Interviewer: The target is a putative flavodoxin from Amygdalobacter: MKVSVAYYSETGNTQELADMLTAALQTEGAEVYETAVSDVDSSEFLDSDLLVFATPATGTEEIDQIEMQAFIDDIASQLSGRKVFLCGTFGWGDGEYMQAWQEAMADLGCQFAHEPFTCLESPDDEAEDKLAEIAKELFRSI

The starting antibody Fv, numbered sequentially along each chain, is: VH: EVQLVESGGGLVQPGKSLKLSCEASGFNFSIYGMHWVRQAPGRGLESVAYITGLTGKTKYADAVKGRFTVSRDNAKNLLFLQMNILKSEDTAMYYCARLQSRHSYWGQGTMVTVSS VL: DIQMTQSPSSLPASLGDRVTINCQASQDIRLNLNWYQQKPGKAPKLLIYYANNLADGVPSRFSGSGSGRDSSFTISSLESEDIGSYYCQQLDDPPVTFGPGTKLEIK

The predicted pose of the binder on its target:
Amino acid sequence: MKVSVAYYSETGNTQELADMLTAALQTEGAEVYETAVSDVDSSEFLDSDLLVFATPATGTEEIDQIEMQAFIDDIASQLSGRKVFLCGTFGWGDGEYMQAWQEAMADLGCQFAHEPFTCLESPDDEAEDKLAEIAKELFRSI
Amino acid sequence: EVQLVESGGGLVQPGKSLKLSCEASGFNFSIYGMHWVRQAPGRGLESVAYITGLTGKTKYADAVKGRFTVSRDNAKNLLFLQMNILKSEDTAMYYCARLQSRHSYWGQGTMVTVSS
Amino acid sequence: DIQMTQSPSSLPASLGDRVTINCQASQDIRLNLNWYQQKPGKAPKLLIYYANNLADGVPSRFSGSGSGRDSSFTISSLESEDIGSYYCQQLDDPPVTFGPGTKLEIK
């Protein structure tokens, strides 16, 4: 199974989450292309069985509107029918941005391989354990 | 189409209370944070209150903390602003808004006048 | 709360002028800044989002630039329909806050 992981991170929290997920997926035997969204090669990203997008909540409870949203807009025509997993971190708004994001991605035709995952700020040991469980569940759903 | 319609404004005496309502349509109201923004006559825009969609967490401008309460009824697509202990400084057009980075949606406003 | 300032507060200009309005935030807001136009008696209209992107249907004579604490808004050639008030707005940290406004007038 090949997995692409694109992340946007301001403070490093979401990068840490993406790194934990990548490690969990690699433990399950996945080939992972993990990149900051600013460095992404769209052809390499799209050449996977599972597309993972990771971004923190903004102050308006949205995803990053420039790098992550611009990337999604750029590849939008190629997302219909694709298997997707959404994750990220939040500070104040308790993760509500993820519901709106999931709705927007569903409108693009994405099929969700798993319920999205969010955690408060820096991922802790509980988040790491949950991501390990999610990685196993993602392999079963692909 | 997103539509926001405010109601409940009017003339009120200082020290009294007033409750504003906003009816939302054309979008999934329960997943979006909502704003009240006011504008005194001839003055600039001032955020008054914000409430998240999921858990109803709130933020208030300093000028209204302890006097105003924002709330929502997600089943009825309604946003509320309870305004207590009104002052002449609260005289303004009050807008219901959904404010995102790339998109903004505003109602036409409801006028509140606080005067003896 | 993040405090926003704008300059100038009032801007008389002639048709065809290049107009610049400046905005400053009390802390680093990166690119989380919008610009609005407001006509008398109307709700504000979004012109620029995320510091330098045109909103849908907004003429290309409008532009924005800047990041961090300092941002600017420019009309490359003023038209009569551009009369109104202009506001910057930060969206980096709730509650969203607006600048005090700039009233643009034809002199």
């Amino acid at each position: 199974m090949k997995v692409s992981v694109a992340y946007y991170s301001e403070t490093g929290n979401t990068q840490e989450l993406a790194d934990m997920l990548t490690a969990a997926l690699q433990t399950e035997g996945a080939e992972v292309y993990e990149t900051a969204v600013s460095d992404v090669d769209s052809s390499e990203f799209l050449d996977s069985d599972l597309l993972v997008f990771a971004t923190p909540a903004t102050g308006t409870e949205e995803i990053d509107q420039i790098e992550m949203q611009a990337f999604i807009d750029d590849i939008a025509s190629q997302l219909s029918g694709r298997k997707v997993f959404l994750c990220g971190t939040f500070g104040w708004g308790d993760g509500e941005y993820m519901q709106a994001w999931q709705e927007a991605m569903a409108d693009l035709g994405c099929q969700f391989a798993h319920e999205p995952f969010t955690c408060l700020e820096s991922p802790d040991d509980e988040a790491e354990d949950k991501l390990a469980e999610i990685a196993k569940e993602l392999f079963r759903s692909i | 189409e997103v539509q926001l319609v405010e109601s409940g404004g009017g003339l009120v005496q200082p020290g009294k209370s007033l409750k504003l309502s906003c009816e939302a349509s054309g979008f999934n109201f329960s997943i979006y944070g909502m704003h009240w923004v006011r504008q005194a006559p001839g003055r600039g825009l001032e955020s008054v209150a914000y409430i998240t969609g999921l858990t109803g967490k709130t933020k208030y401008a300093d000028a209204v903390k302890g006097r105003f309460t924002v709330s929502r009824d997600n089943a009825k697509n309604l946003l509320f602003l309870q305004m207590n202990i009104l002052k002449s400084e609260d005289t303004a057009m009050y807008y219901c808004a959904r404010l995102q980075s790339r998109h903004s949606y505003w109602g036409q406003g409801t006028m509140v006048t606080v005067s003896s | 709360d993040i405090q926003m300032t704008q300059s100038p507060s009032s801007l008389p200009a002639s048709l065809g002028d290049r107009v610049t309005i400046n905005c400053q935030a009390s802390q680093d807001i990166r690119l989380n800044l919008n610009w609005y136009q407001q006509k008398p008696g109307k709700a504000p209209k979004l012109l620029i989002y995320y510091a330098n992107n045109l909103a849908d249907g907004v003429p290309s004579r409008f532009s924005g630039s800047g990041s961090g604490r300092d941002s600017s808004f420019t009309i490359s050639s003023l038209e009569s329909e551009d009369i109104g008030s202009y506001y910057c707005q930060q969206l980096d940290d709730p509650p969203v806050t607006f600048g005090p406004g700039t009233k643009l007038e034809i002199k």

Designer: All structures and binding changes here come from computation, not lab measurement.

Interviewer: The first step swaps heavy-chain L54I and K57H. Which binds more tightly, this variant or the starting baseline?

Designer: The baseline, by prediction. In CDR-H2, L54 rests against target E96 and hydrogen-bonds to it through its backbone, while K57 contacts target W92 and D94 and hydrogen-bonds to W92's backbone. The variant can't be placed reliably, so its contacts explain nothing.

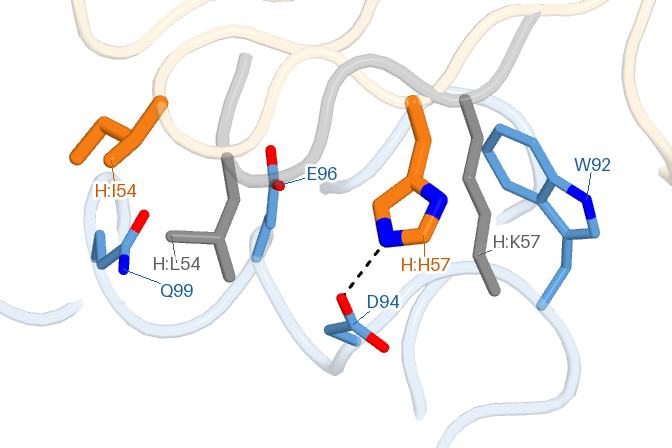
Heavy-chain L54I and K57H near target W92, D94, E96 and Q99, with old side chains gray, new ones orange and target residues blue. Throughout, dashed lines are the polar contacts of just the one model drawn; only those that persist from model to model count as bonds in the text.

Interviewer: Does heavy-chain T52L loosen the hold on the target?

Designer: No, the predicted hold becomes much firmer. Threonine already meets target W92 and E96. Leucine keeps those and reaches G93, while heavy-chain L54 picks up target Q99. The larger, nonpolar side chain probably fills the space beside the tryptophan better. This becomes the baseline.

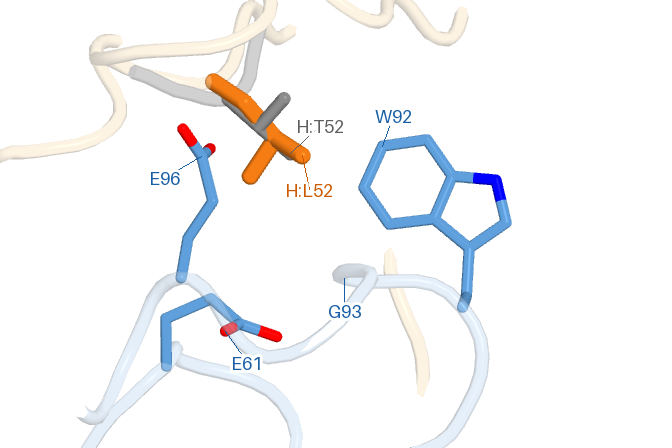
Heavy-chain T52L with target E61, W92, G93 and E96.

Interviewer: Does heavy-chain K57S compromise recognition?

Designer: Yes, predicted recognition suffers. Serine still touches target W92, but loses lysine's hydrogen bond to that backbone and its salt bridge with D94. Length and positive charge seem to matter here, so K57 stays.

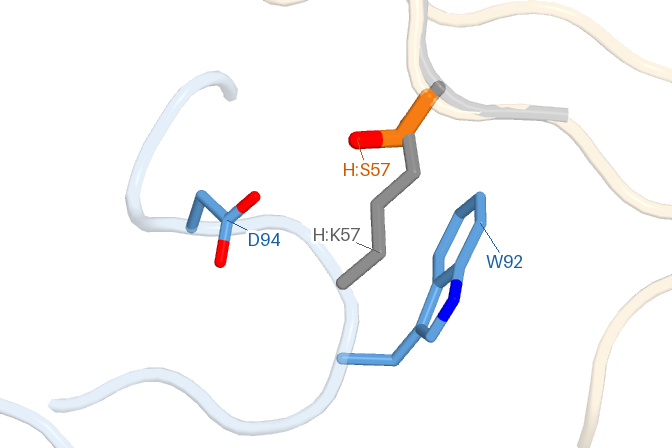
Heavy-chain K57S with target W92 and D94.

Interviewer: I need something at least as good as the baseline. Does heavy-chain T55S with light-chain N32H clear that bar?

Designer: Yes, it's predicted to surpass it, and both swaps carry forward. T55 only grazes target E96, whereas serine hydrogen-bonds to it through backbone and side chain. In CDR-L1, N32 has no lasting contact, and histidine brushes target E10. Heavy-chain L52 also gains target E61. The new hydrogen bonds are a plausible cause, but neither swap is tested alone.

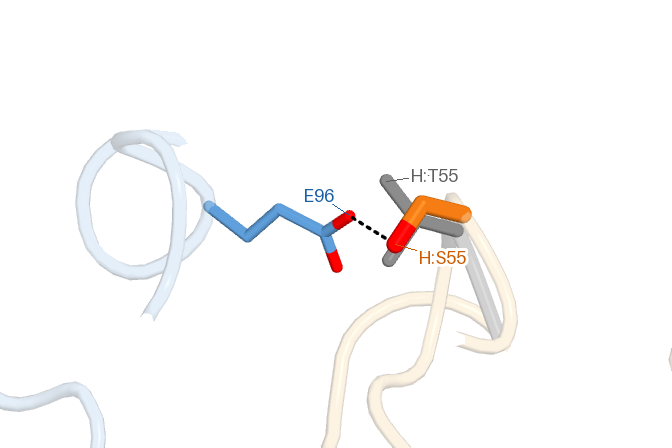
Heavy-chain T55S with target E96.

Interviewer: Would heavy-chain S55L with L99H disrupt binding?

Designer: Yes, modelled binding weakens, and the baseline stays. Leucine at 55 lies against target D94 and E96 and keeps the backbone bond, but has no hydroxyl to offer E96. Heavy-chain L54 also stops packing against E96. Position 99, in CDR-H3, skims target T60 either way. The missing hydroxyl may matter, though histidine could too.

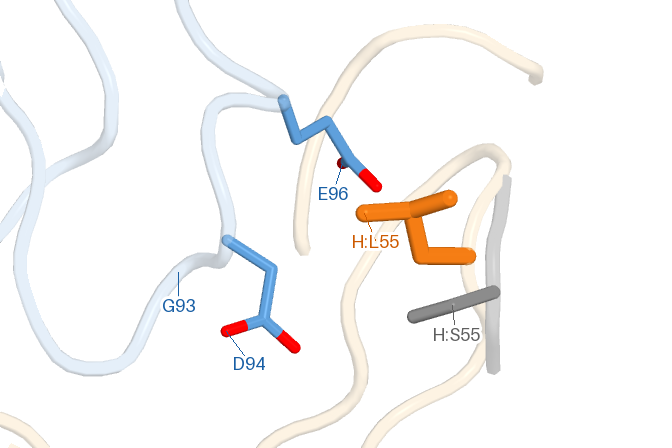
Heavy-chain S55L with target G93, D94 and E96.

Interviewer: Compare heavy-chain L54F plus light-chain L91S with the baseline. Which binds more tightly?

Designer: The baseline is expected to. Phenylalanine keeps leucine's contacts with target E96 but loses Q99. In CDR-L3, L91 sits against target T60, while the smaller serine only brushes G59 and T60. Either loss of packing could be responsible.

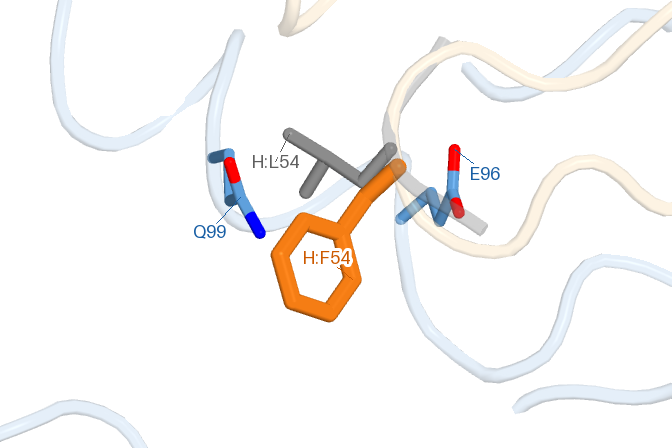
Heavy-chain L54F with target E96 and Q99.

Interviewer: Does heavy-chain L99K reduce the hold?

Designer: Yes, the predicted hold drops sharply, so leucine stays. Both side chains hardly reach target T60, and heavy-chain R102 even gains target Q69, so the contacts don't explain it. Perhaps leucine supports CDR-H3 from within, where a charge would be costly.

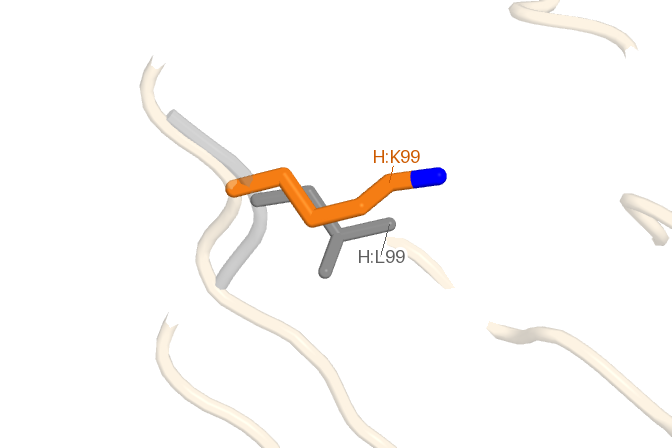
Heavy-chain L99K, with no target residue close enough to draw.

Interviewer: Is recognition compromised by heavy-chain L99D with light-chain P94E?

Designer: Yes, it's computed to be poorer, and neither is kept. Aspartate loses even the faint contact with target T60, and neighboring heavy-chain Q100 loses target E62. In CDR-L3, proline lies against target W92, whereas glutamate merely grazes G59 and T60. Lost packing or added negative charge near an acidic surface could each contribute.

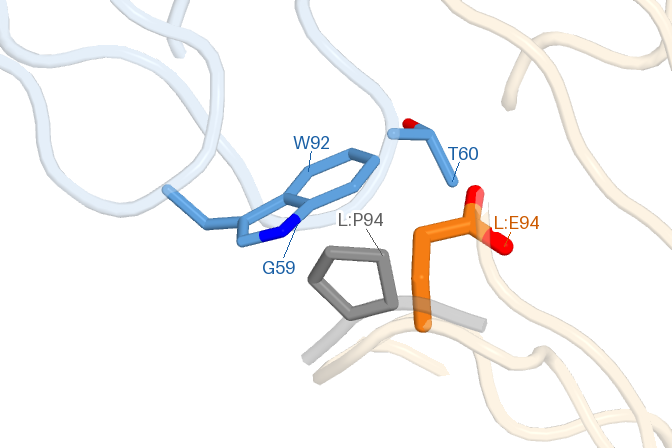
Light-chain P94E with target G59, T60 and W92.

Interviewer: Does heavy-chain G53D at least match the baseline?

Designer: No, it's predicted to fall short. Glycine sits lightly beside target E96. Aspartate hydrogen-bonds to target Q99 but brings its negative charge close to E96. Elsewhere, heavy-chain N28 gains packing on target E103 and light-chain Y50 loses target Q65. Repulsion probably outweighs the new bond, and glycine stays.

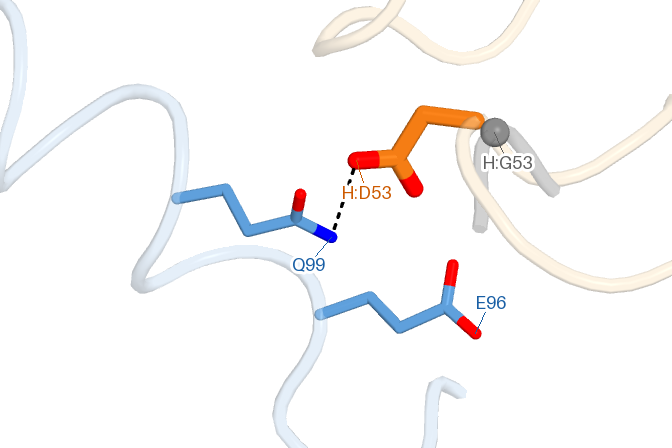
Heavy-chain G53D with target E96 and Q99.

Interviewer: Would heavy-chain S101I with light-chain D92N disrupt binding?

Designer: No, predicted binding is about the same, so the baseline stands. In CDR-H3, isoleucine gives up serine's side-chain hydrogen bond to target E62, keeps the backbone one, and nestles against T58, T60, E62 and Q65. Light-chain 92 just skims target G59 either way. The added packing may offset the lost bond.

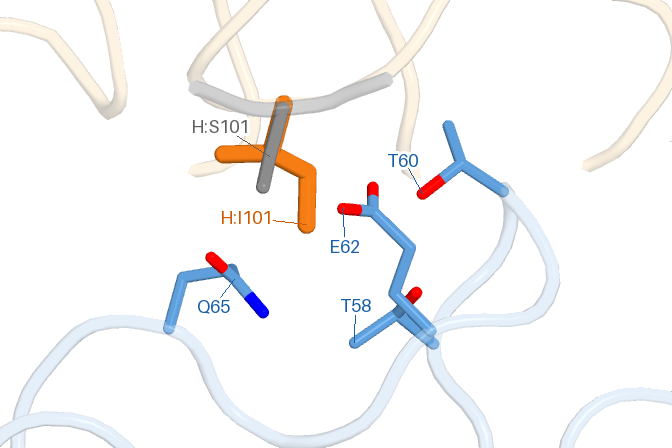
Heavy-chain S101I with target T58, T60, E62 and Q65.

Interviewer: Which binds more tightly, the heavy-chain Y50F variant or the baseline?

Designer: The baseline, in the predictions. Both rings, in CDR-H2, rest against target W92, and heavy-chain S101 even gains a hydrogen bond to target T60 and contact with Q65. Tyrosine's hydroxyl seems useful, but the contacts don't show why.

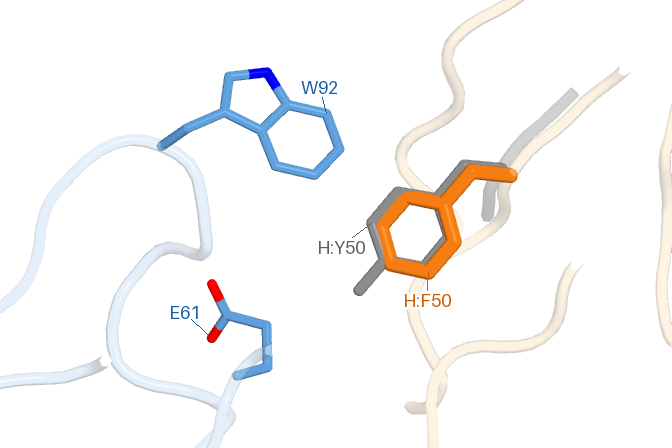
Heavy-chain Y50F with target E61 and W92.

Interviewer: Does heavy-chain Y50E with L54H weaken the hold?

Designer: Yes, the modelled hold is far weaker, and both are dropped. Glutamate scarcely reaches target W92, where tyrosine packs. Histidine retains target E96 but loses Q99. Heavy-chain I31, Y32 and L52 lose target Q99, A100 and E61 respectively, although S101 gains a hydrogen bond to T60. Removing the ring may unsettle the whole patch, but histidine's share is unknown.

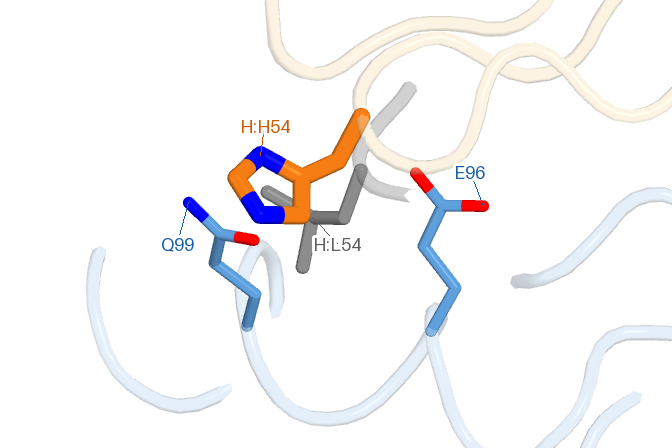
Heavy-chain L54H with target E96 and Q99.

Interviewer: Does light-chain Y50E compromise recognition?

Designer: No, predicted recognition improves, making this the baseline. In CDR-L2, tyrosine covers target Q65 and I66, while glutamate keeps only I66. Heavy-chain R102 now hydrogen-bonds to Q65's backbone and side chain, and S101 settles against Q65, though it loses its side-chain bond to target E62. Removing the bulky ring may let CDR-H3 engage Q65.

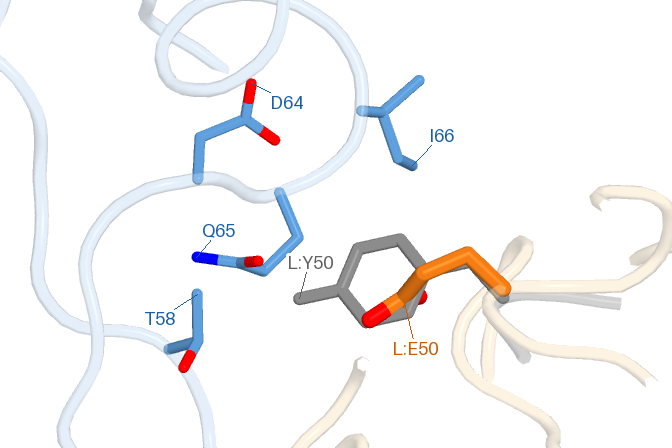
Light-chain Y50E with target T58, D64, Q65 and I66.

Interviewer: Is light-chain D92T at least as good as the baseline?

Designer: Yes, it's predicted to roughly match it, so aspartate stays. Either residue only brushes target G59, and light-chain E50 gains contact with target Q65 to no evident benefit. This peripheral position seems tolerant.

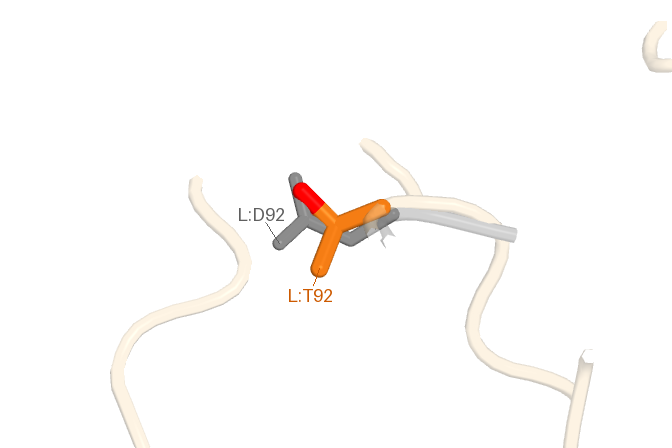
Light-chain D92T, with no target residue close enough to draw.

Interviewer: Which design is best overall?

Designer: The one with heavy-chain T52L and T55S and light-chain N32H and Y50E. Its interface is confidently modelled, and it's predicted to bind far better than the start: VH: EVQLVESGGGLVQPGKSLKLSCEASGFNFSIYGMHWVRQAPGRGLESVAYILGLSGKTKYADAVKGRFTVSRDNAKNLLFLQMNILKSEDTAMYYCARLQSRHSYWGQGTMVTVSS VL: DIQMTQSPSSLPASLGDRVTINCQASQDIRLHLNWYQQKPGKAPKLLIYEANNLADGVPSRFSGSGSGRDSSFTISSLESEDIGSYYCQQLDDPPVTFGPGTKLEIK

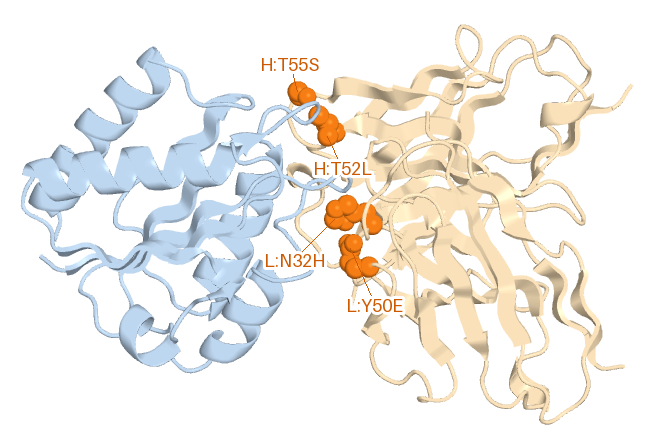
The whole final complex, with the target pale blue, the binder pale orange and side chains that differ from the start as orange spheres.

Interviewer: What does this target want from a binder?

Designer: The predictions favor close packing around target W92, from heavy-chain Y50 and L52 and light-chain P94, and polar partners for the acidic residues. Heavy-chain K57 pairs with target D94, while the backbone of heavy-chain 53 to 55 and serine's hydroxyl bond to E96. Heavy-chain R102 pairs with target D73 and bonds to Q65, apparently helped by glutamate replacing tyrosine at light-chain 50. Light-chain R30 and H32 engage target E10, and heavy-chain N28, I31 and Y32 meet the helix bearing A100 and E103, though none of these is tested alone.

The predictions disfavor an acid beside target E96, shortening heavy-chain K57 and replacing heavy-chain Y50. They also favor keeping leucine at heavy-chain 99 and, less certainly, 54, which only changes alongside other swaps.